# Mutating an antibody against a carboxymuconolactone decarboxylase family protein

The starting design is an antibody Fv modelled against a carboxymuconolactone decarboxylase family protein from Actinomycetes.

Target: MSDERRKRGMETMGRVYAWGTVPDLPGDYFDITASHLFGDIWNREGLSVRDRRLLLFGAIAALGEASVLPVQIDAALANDELSADQLREIAIFLTHYIGWPRGAAFNNLVEARISSHKGSGTQQEFPGPKS

Starting design: VH: DVQLQQSGAELVRPGASVKLSCKASGYNISMFVTHWVKQTPVHGLEWIGAINPQLDETAYSQKFKGKATKTADKSSSTAYMELRSLTSEDSAVYYCTINFLGFYQYTYWGQGTLVTVSS VL: DIVMTQSPKSMSMSVGERVTLSCKASENKDGIQSWYQQKPEQSPKLLIYGASNRFTGVPDRFTGSGSATDFTLTLSSVQAEDLADYYCGQHDELHMTFGAGTKLELK

Co-folded model of the target and the binder:
């Protein structure tokens, strides 16, 4: 795979996960992940990063792979793709299609990551909606 | 080329505490799990515990519960380990070692921090 | 808890000899079995991961093998620069364990 695809993929991976610079790791699994998944698939113009993340929320929550969802939730918050209220709406919506056990697990992760994000990133108080 | 930088050597008195640091220069701490490992000539390498800042998870070896506390500062991308109530048995070299999320088969090691507990 | 048992504790070698180090896990659990090299005054370095995969920059003379509970590290032709302590270990994302180490010495 070309260095250009790999470099583009590593930059895209860092943006999608809100990690910044990503390490250049060895092995074919990382090479395919960086070069193809992030270098090509995530960089296709037909859907935004936000659109693709919404698709991933549905797919991953339906599979019951709760341990990988925090990375996606944190990135959505850090990149201002989705608000806390929108994440809560996603949890409500997905529960009605993927069922309550997996939907509740997703909701628990959403609330945990919102709480963690407020603790690390909230530095100003807003006066309220009317002013 | 992943480079881990650990804090410098410590000379401390019995009963005191010490706080050690570990940083993977240029990388966000949320991308990896940080492990802490104690080394002495008698026991070799002993795992102390780990912290995963992305998932807010920690693990401790039973032997080191109550002795060691691990934290991570996301703003400085630095992992810390505090050792408390130090005794001569805590004199050792302490390593950090990291695994990147999704690729934990690759372990990267810091240079080590010598802690000497003496009166 | 998994206990990793290494043998021998030490081994004296001449340059060019073939060496085999042994590591046994007390139980067969999921995880990555690894070998680490530690030269004098240096930190450990990953040598083998997943029982048999050489890490970046590791010479072909190092071969890891084994599965489940029985693992070996073989040096086909020991070089002077290979004289070090060798540790086996096993880990997952949040847990690690190590053997007591094998010291490789020059005769």
């Amino acid at each position: 795979m070309s260095d250009e695809r790999r470099k583009r993929g590593m930059e895209t991976m860092g943006r999608v996960y809100a990690w910044g610079t990503v390490p250049d790791l060895p092995g074919d699994y990382f090479d395919i992940t960086a070069s193809h998944l992030f270098g090509d698939i995530w960089n296709r113009e037909g859907l935004s990063v936000r659109d693709r993340r919404l698709l991933l929320f549905g797919a991953i929550a339906a599979l019951g792979e709760a341990s990988v969802l925090p990375v996606q939730i944190d990135a959505a918050l850090a990149n201002d793709e989705l608000s806390a209220d929108q994440l809560r709406e996603i949890a409500i919506f997905l529960t009605h299609y993927i069922g309550w056990p997996r939907g509740a697990a997703f909701n628990n992760l959403v609330e945990a990551r919102i709480s963690s994000h407020k603790g690390s990133g909230t530095q100003q108080e807003f006066p309220g909606p009317k002013s | 080329d992943v480079q881990l930088q650990q804090s410098g050597a410590e000379l401390v008195r019995p009963g005191a505490s010490v706080k050690l640091s570990c940083k993977a220069s240029g990388y966000n701490i949320s991308m990896f799990v940080t492990h802490w490992v104690k080394q002495t000539p008698v026991h070799g390498l002993e795992w102390i515990g780990a912290i995963n800042p992305q998932l807010d998870e920690t693990a401790y070896s039973q032997k080191f519960k109550g002795k060691a506390t691990k934290t991570a500062d996301k703003s400085s991308s630095t992992a810390y380990m505090e050792l408390r109530s130090l005794t001569s048995e805590d004199s050792a070299v302490y390593y950090c070692t990291i695994n990147f999320l999704g690729f934990y088969q690759y372990t990267y090691w810091g240079q080590g921090t010598l802690v000497t507990v003496s009166s | 808890d998994i206990v990793m048992t290494q043998s021998p504790k030490s081994m004296s070698m001449s340059v060019g000899e073939r060496v085999t180090l042994s590591c046994k896990a007390s139980e067969n659990k999921d995880g990555i079995q690894s070998w680490y090299q530690q030269k004098p005054e240096q930190s450990p370095k990953l040598l083998i991961y997943g029982a048999s995969n050489r890490f970046t920059g590791v010479p072909d003379r190092f071969t890891g093998s084994g599965s489940a509970t029985d693992f070996t590290l073989t040096l086909s032709s020991v070089q002077a620069e290979d004289l070090a302590d060798y540790y086996c270990g096993q880990h997952d994302e949040l847990h690690m364990t190590f053997g007591a180490g094998t010291k490789l010495e020059l005769k």

Numbering is sequential along each chain. Heavy-chain CDR-H1 and CDR-H3 lie along the target's Trp19–Pro26 loop, with heavy-chain Phe103 reaching target Tyr29 and Phe30. CDR-H2 meets helical target residues, including Pro70, Asp74 and Arg113. The light chain scarcely participates.

All structures and binding effects here are computed, not measured. Each variant is built on and compared with the best design so far, called the template.

## Variant 1

What do heavy-chain Ser30Asp, Pro53Arg and Leu55Phe do alongside light-chain Phe55Glu?

Prediction: The set is neutral. Heavy-chain Phe55 extends leucine's contact with target Pro70 to Val68 and Val71, but the other new side chains find no firm partner, and the antibody shifts position.

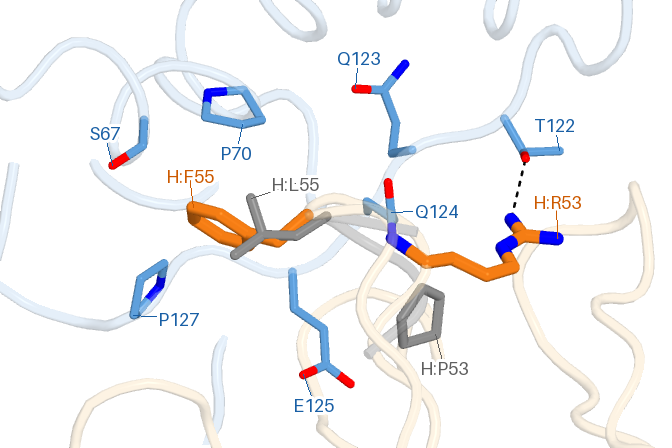
Heavy-chain Leu55Phe and Pro53Arg with target Ser67, Pro70 and Gln124, showing old side chains gray, new ones orange and target residues blue. In every panel, a dashed line is a polar contact in that particular model; the text goes by what most predictions agree on, which may be fewer bonds.

## Variant 2

How do heavy-chain Ser30Arg and light-chain Ile32Asn affect binding?

Prediction: They are predicted to boost it. Arg30, like serine, only grazes target Trp19, and light-chain position 32 stays out of contact. Any effect may be indirect: heavy-chain Asp56 gains a hydrogen bond to target Ser116, and heavy-chain Lys74 no longer sits near the like-charged target Arg113. This variant becomes the template.

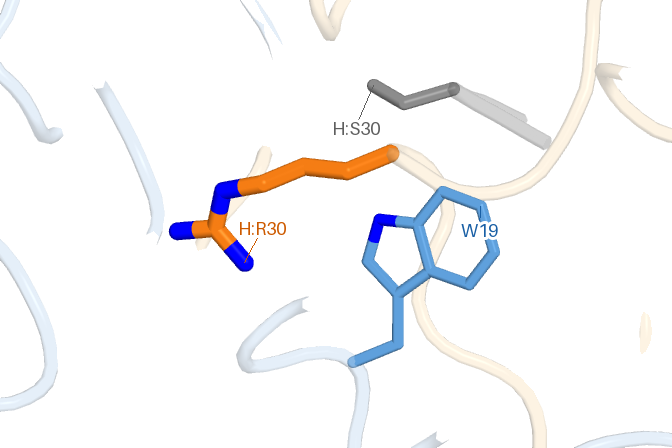
Heavy-chain Ser30Arg beside target Trp19.

## Variant 3

What follows from heavy-chain Gln54Thr, Phe100Tyr, Leu101Val and Tyr108Met?

Prediction: The variant underperforms in silico. Threonine, shorter than glutamine, loses the hydrogen bonds to target Trp19 and Asp74. Val101 retreats from target Trp19 and Met108 leaves target Leu25, while Tyr100 keeps phenylalanine's contacts. Lost reach is a plausible cause.

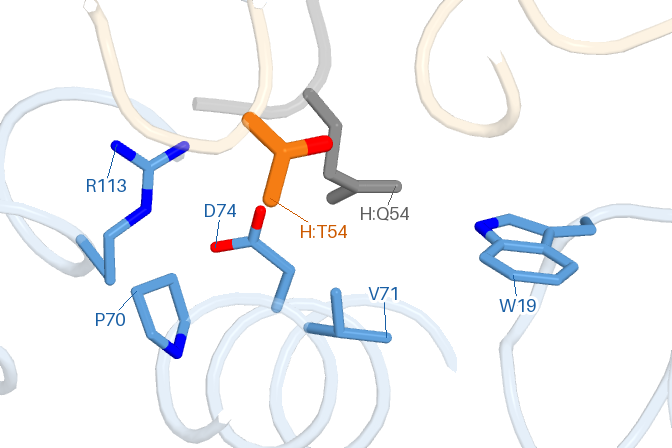
Heavy-chain Gln54Thr with target Trp19, Val71 and Asp74.

## Variant 4

How does the template respond to heavy-chain Arg30Tyr, Asp56Asn, Phe100Tyr and Phe103Trp?

Prediction: It is predicted to bind far more weakly, and no reliable complex emerges. Asn56 lacks the charge that paired with target Arg113, and tryptophan may crowd Phe103's site against target Leu25, Tyr29 and Phe30. Neither explanation can be checked without a structure.

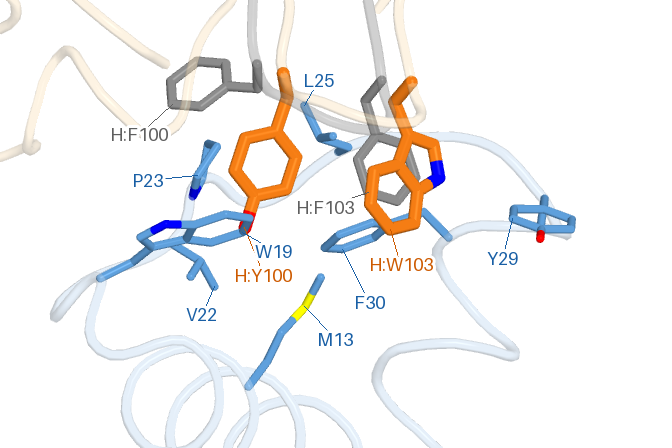
Heavy-chain Phe103Trp and Phe100Tyr with target Pro23, Leu25, Tyr29 and Phe30.

## Variant 5

What about heavy-chain Gln54Arg, Asp56Asn, Thr58Ile and Phe100Gly?

Prediction: These are predicted to be strongly deleterious, leaving the binding geometry uncertain. Glycine removes the ring that covered target Pro23 and Leu25. Arg54 replaces a hydrogen-bonding glutamine with a positive charge near target Arg113, just as Asp56's negative charge disappears.

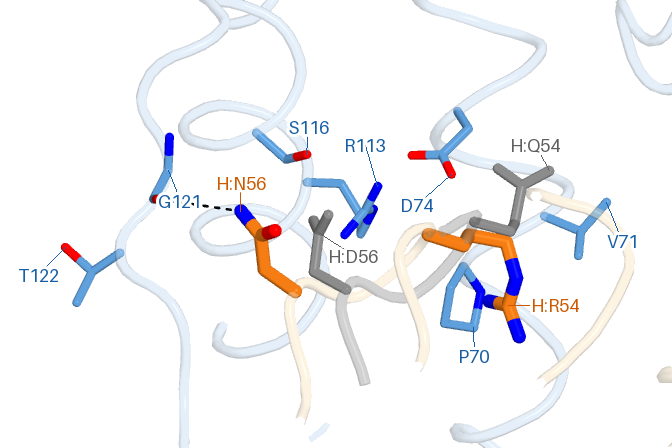
Heavy-chain Gln54Arg and Asp56Asn with target Asp74, Arg113 and Ser116.

## Variant 6

What is the effect of heavy-chain Met31Ile with Gly102Phe?

Prediction: Predicted binding is essentially unchanged. Phe102 adds a ring against target Trp19, Val68 and Val71, where glycine made no lasting contact. Ile31 keeps target Trp19 but loses methionine's reach to Thr21, Val22 and Pro23. Gain and loss may cancel.

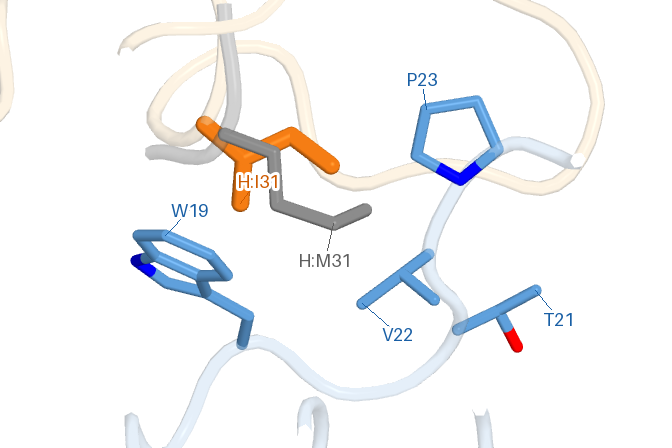
Heavy-chain Met31Ile with target Trp19, Thr21, Val22 and Pro23.

## Variant 7

How do heavy-chain Gly26Gln, Tyr27Ile, Asn28His and Phe100Met fare?

Prediction: They are predicted to diminish binding sharply. Ile27 loses tyrosine's contacts with target Val22 and Pro23, and Met100 trades target Leu25 for Trp19. Gln26 and His28 hydrogen-bond to the target loop's backbone, but the antibody moves and heavy-chain Gln54 loses its bond to target Trp19. The new bonds apparently cannot compensate.

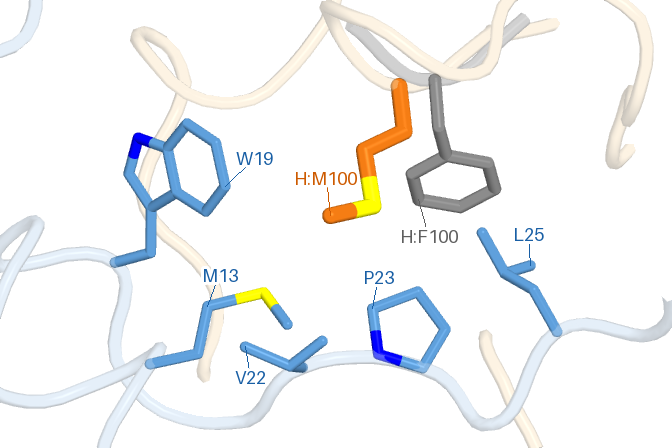
Heavy-chain Phe100Met with target Trp19, Pro23 and Leu25.

## Variant 8

What happens with heavy-chain Phe100Tyr, Leu101Glu, Tyr106Phe and Tyr108Thr?

Prediction: The design underperforms badly in silico. It settles differently, with positions 101, 106 and 108 releasing target Trp19, Pro26 and Leu25, respectively. Phe106 lacks the hydroxyl that bonded to the target backbone, and charged glutamate is probably a poor substitute for leucine against tryptophan.

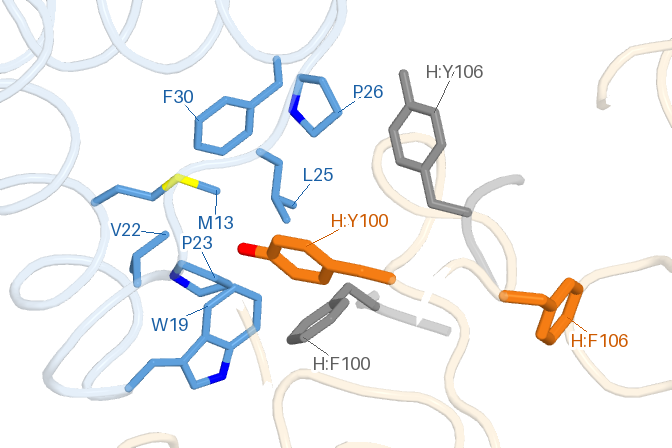
Heavy-chain Phe100Tyr and Tyr106Phe with target Trp19, Leu25 and Pro26.

## Variant 9

What do heavy-chain Asn28Val and Met31Pro do?

Prediction: Weaker binding is predicted. Val28 loosens asparagine's contact with target Trp19, and Pro31 gives up target Thr21, Val22 and Pro23. Ile31 lost those too in a neutral variant, so proline's rigidity, Val28 or the absence of Phe102 may explain the difference.

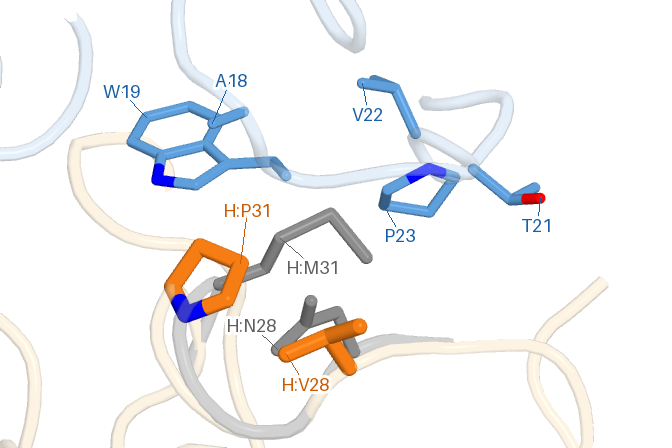
Heavy-chain Met31Pro and Asn28Val with target Trp19, Thr21 and Pro23.

## Variant 10

How does heavy-chain Tyr106Thr combine with light-chain Phe55Tyr?

Prediction: The pair is predicted to be deleterious. Thr106 loses both the packing and the backbone hydrogen bond at target Pro26. Light-chain Tyr55 settles against that proline, which phenylalanine only brushed, but this seems insufficient.

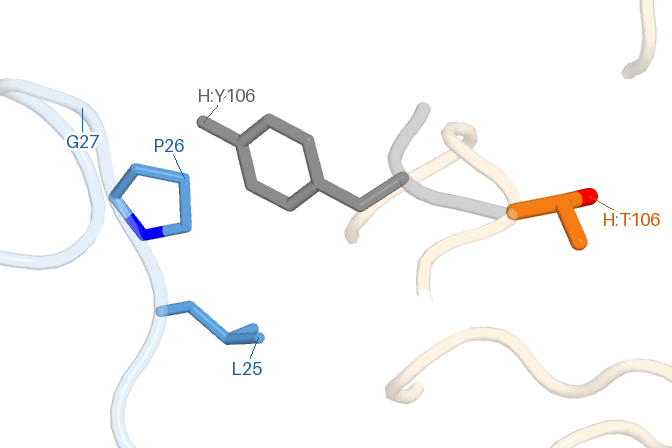
Heavy-chain Tyr106Thr with target Leu25, Pro26 and Gly27.

## Variant 11

What comes of heavy-chain Pro53Leu, Phe100Leu, Gly102Phe and Tyr106Val?

Prediction: The variant outperforms in silico. Leu53 reaches target Phe126, which proline did not. Leu100 keeps target Pro23 and Leu25 and adds Trp19, while Phe102 again meets target Trp19, Val68 and Val71. Val106 gives up tyrosine's hydrogen bond but stays against target Pro26. Broader hydrophobic coverage probably helps, though no mutation can be credited alone. This is the new template.

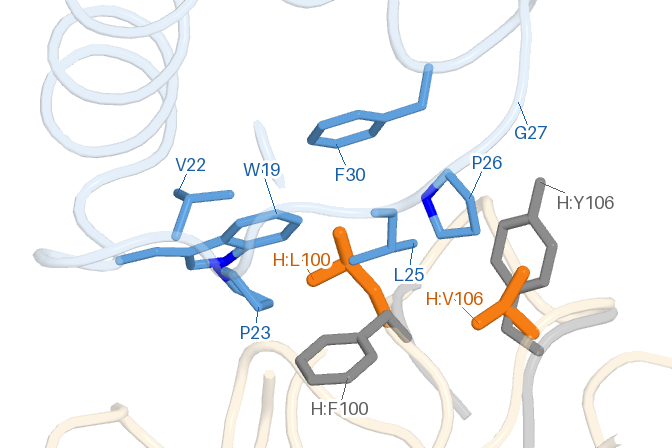
Heavy-chain Phe100Leu and Tyr106Val with target Trp19, Pro23, Leu25 and Pro26.

## Variant 12

What do heavy-chain Met31Gln and Leu100Phe do with light-chain Phe55Tyr and Leu94Phe?

Prediction: They are predicted to diminish binding. Gln31 adds a hydrogen bond to the backbone of target Thr21, and Phe100 adds target Met13 and Val22. The light-chain mutations add no contacts. Heavy-chain Tyr60 and Lys65 lose target Gly128 and Pro129, which may outweigh the local gains.

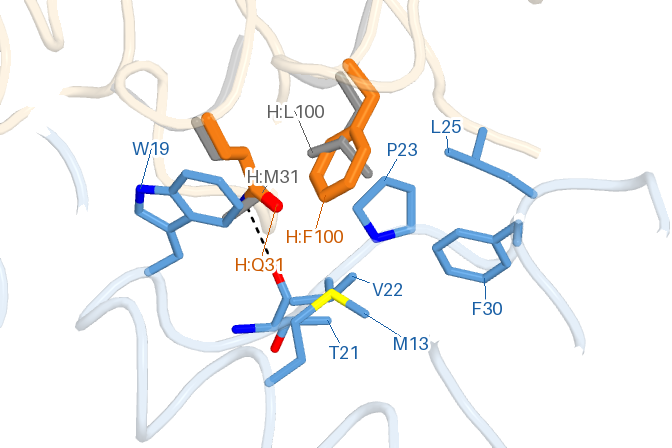
Heavy-chain Leu100Phe and Met31Gln with target Met13, Trp19, Thr21 and Val22.

## Variant 13

How do heavy-chain Phe32Tyr and Asp56Val affect the template?

Prediction: The pair is predicted to be neutral. Tyr32 leaves target Pro23, and Val56 loses the salt bridge to target Arg113 and contact with Phe126. New hydrogen bonds from heavy-chain Leu53 and Lys74 may compensate. The salt bridge thus appears dispensable here, which cautions against blaming Asp56Asn alone for variants 4 and 5.

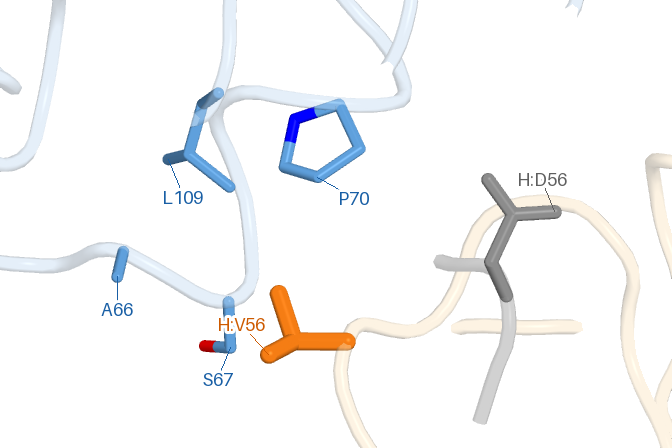
Heavy-chain Asp56Val with target Pro70 and Leu109, the old binder overlaid on the new pose.

## Variant 14

What follows from heavy-chain Leu53Pro and Leu100Phe with light-chain Lys29Ile and Phe55Tyr?

Prediction: This variant is predicted to bind more weakly. Pro53 releases target Phe126, as does heavy-chain Ile51, and heavy-chain Tyr60 loses target Gly128 and Pro129. Phe100 again broadens its contacts, while the light-chain mutations add none. As in variant 12, a looser hold on the target's C-terminal tail may be responsible.

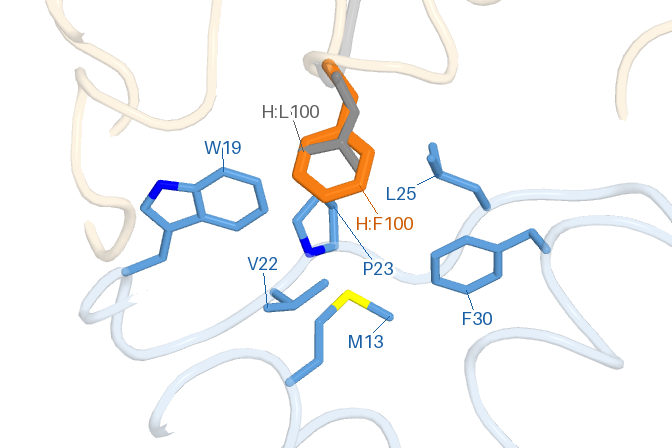
Heavy-chain Leu100Phe with target Met13, Trp19, Val22 and Leu25.

## Variant 15

How do heavy-chain Met31Trp and Asp56Gln fare with light-chain Tyr49Phe and Thr56Phe?

Prediction: They are predicted to be severely deleterious, with no dependable placement on the target. Tryptophan may be too bulky where methionine met target Trp19. The other mutations alter residues beside target Arg113 and Pro26, so the cause remains open.

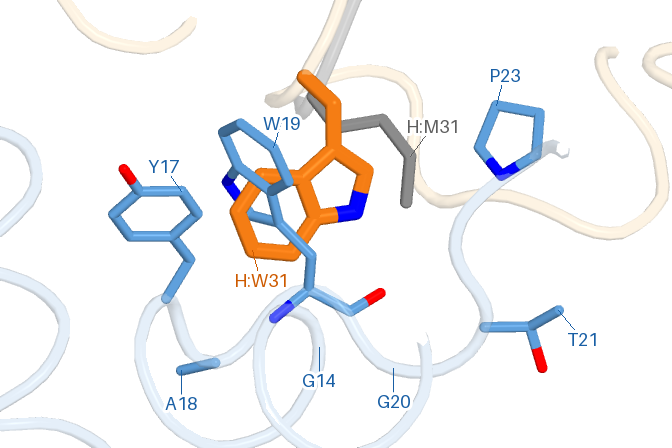
Heavy-chain Met31Trp with target Ala18, Trp19 and Thr21, the variant overlaid on the earlier pose.

## Variant 16

What about heavy-chain Tyr27Ser, Arg30Thr and Leu101Trp with light-chain Tyr49His?

Prediction: Much weaker binding is predicted, and the complex cannot be modelled convincingly. Serine removes the ring that spanned target Thr21, Val22 and Pro23, and Trp101 may overfill leucine's place against target Trp19.

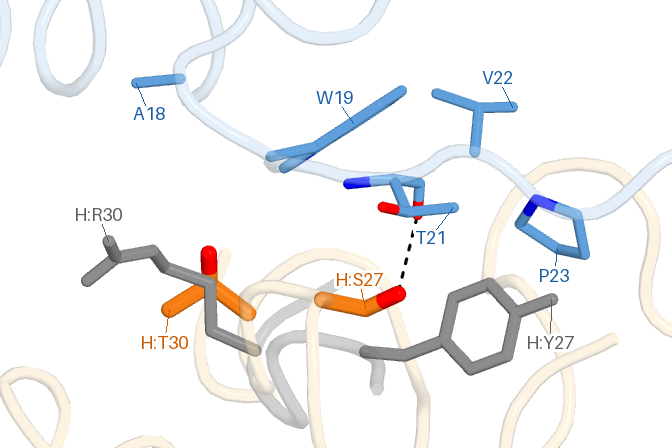
Heavy-chain Tyr27Ser and Arg30Thr with target Trp19, Thr21, Val22 and Pro23.

## Variant 17

What do heavy-chain Tyr27Asn and Thr58Ala do?

Prediction: The variant underperforms markedly in silico. Asn27 trades tyrosine's packing for a hydrogen bond to the backbone of target Thr21, and Ala58 loses threonine's contact with target Phe126. Polar contact seems a poor replacement for the ring, though both mutations may contribute.

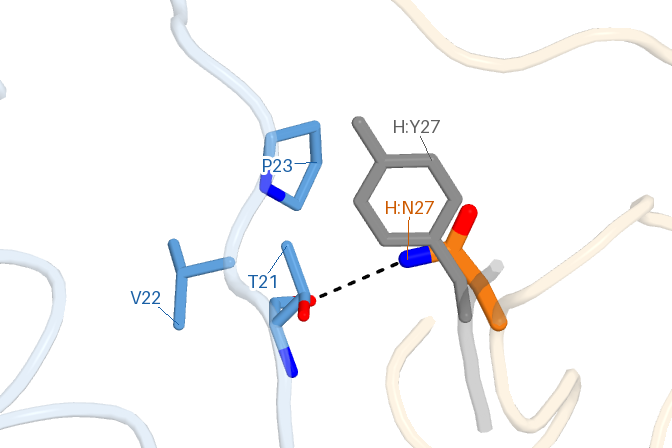
Heavy-chain Tyr27Asn with target Thr21, Val22 and Pro23.

## What this target wants from a binder

Variant 11 is the overall best, carrying heavy-chain Ser30Arg, Pro53Leu, Phe100Leu, Gly102Phe and Tyr106Val, plus light-chain Ile32Asn. It is predicted to bind more tightly than the starting design, and its modelled interface is moderately certain.

Final design: VH: DVQLQQSGAELVRPGASVKLSCKASGYNIRMFVTHWVKQTPVHGLEWIGAINLQLDETAYSQKFKGKATKTADKSSSTAYMELRSLTSEDSAVYYCTINLLFFYQVTYWGQGTLVTVSS VL: DIVMTQSPKSMSMSVGERVTLSCKASENKDGNQSWYQQKPEQSPKLLIYGASNRFTGVPDRFTGSGSATDFTLTLSSVQAEDLADYYCGQHDELHMTFGAGTKLELK

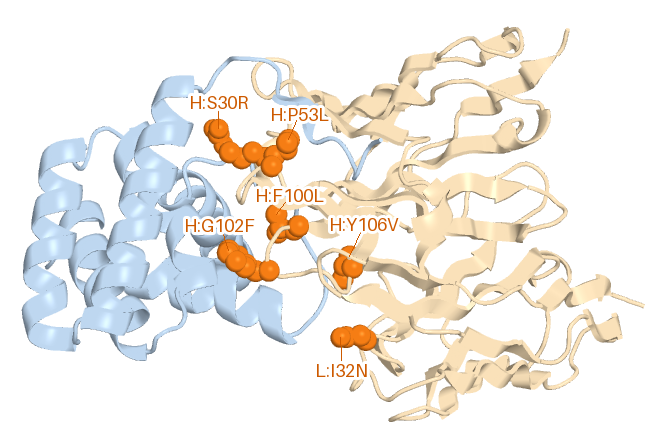
The final complex, with the target pale blue, the binder pale orange and side chains that differ from the start as orange spheres.

The predictions favor hydrophobic coverage of the target's Trp19–Pro26 loop and neighboring helices. On the heavy chain, that means aromatic rings at 27, 102 and 103, leucines at 100 and 101, and a side chain at 106 that stays against target Pro26. Heavy-chain Gln54 supplies a long, neutral hydrogen-bonding partner for target Trp19 and Asp74, whereas the charge at 56 appears negotiable.

They also favor holding the target's tail. Heavy-chain Ile51, Leu53 and Thr58 gather around target Phe126, while framework residues pair with the Gln124–Phe126 strand and cover Pro127–Pro129.

Since mutations always came in groups, the cautions are tentative. Avoid replacing heavy-chain Tyr27 or Gln54, removing the side chain at heavy-chain 100, introducing tryptophan at heavy-chain 31, 101 or 103, or using light-chain Tyr55: every variant that did so is predicted to bind more weakly.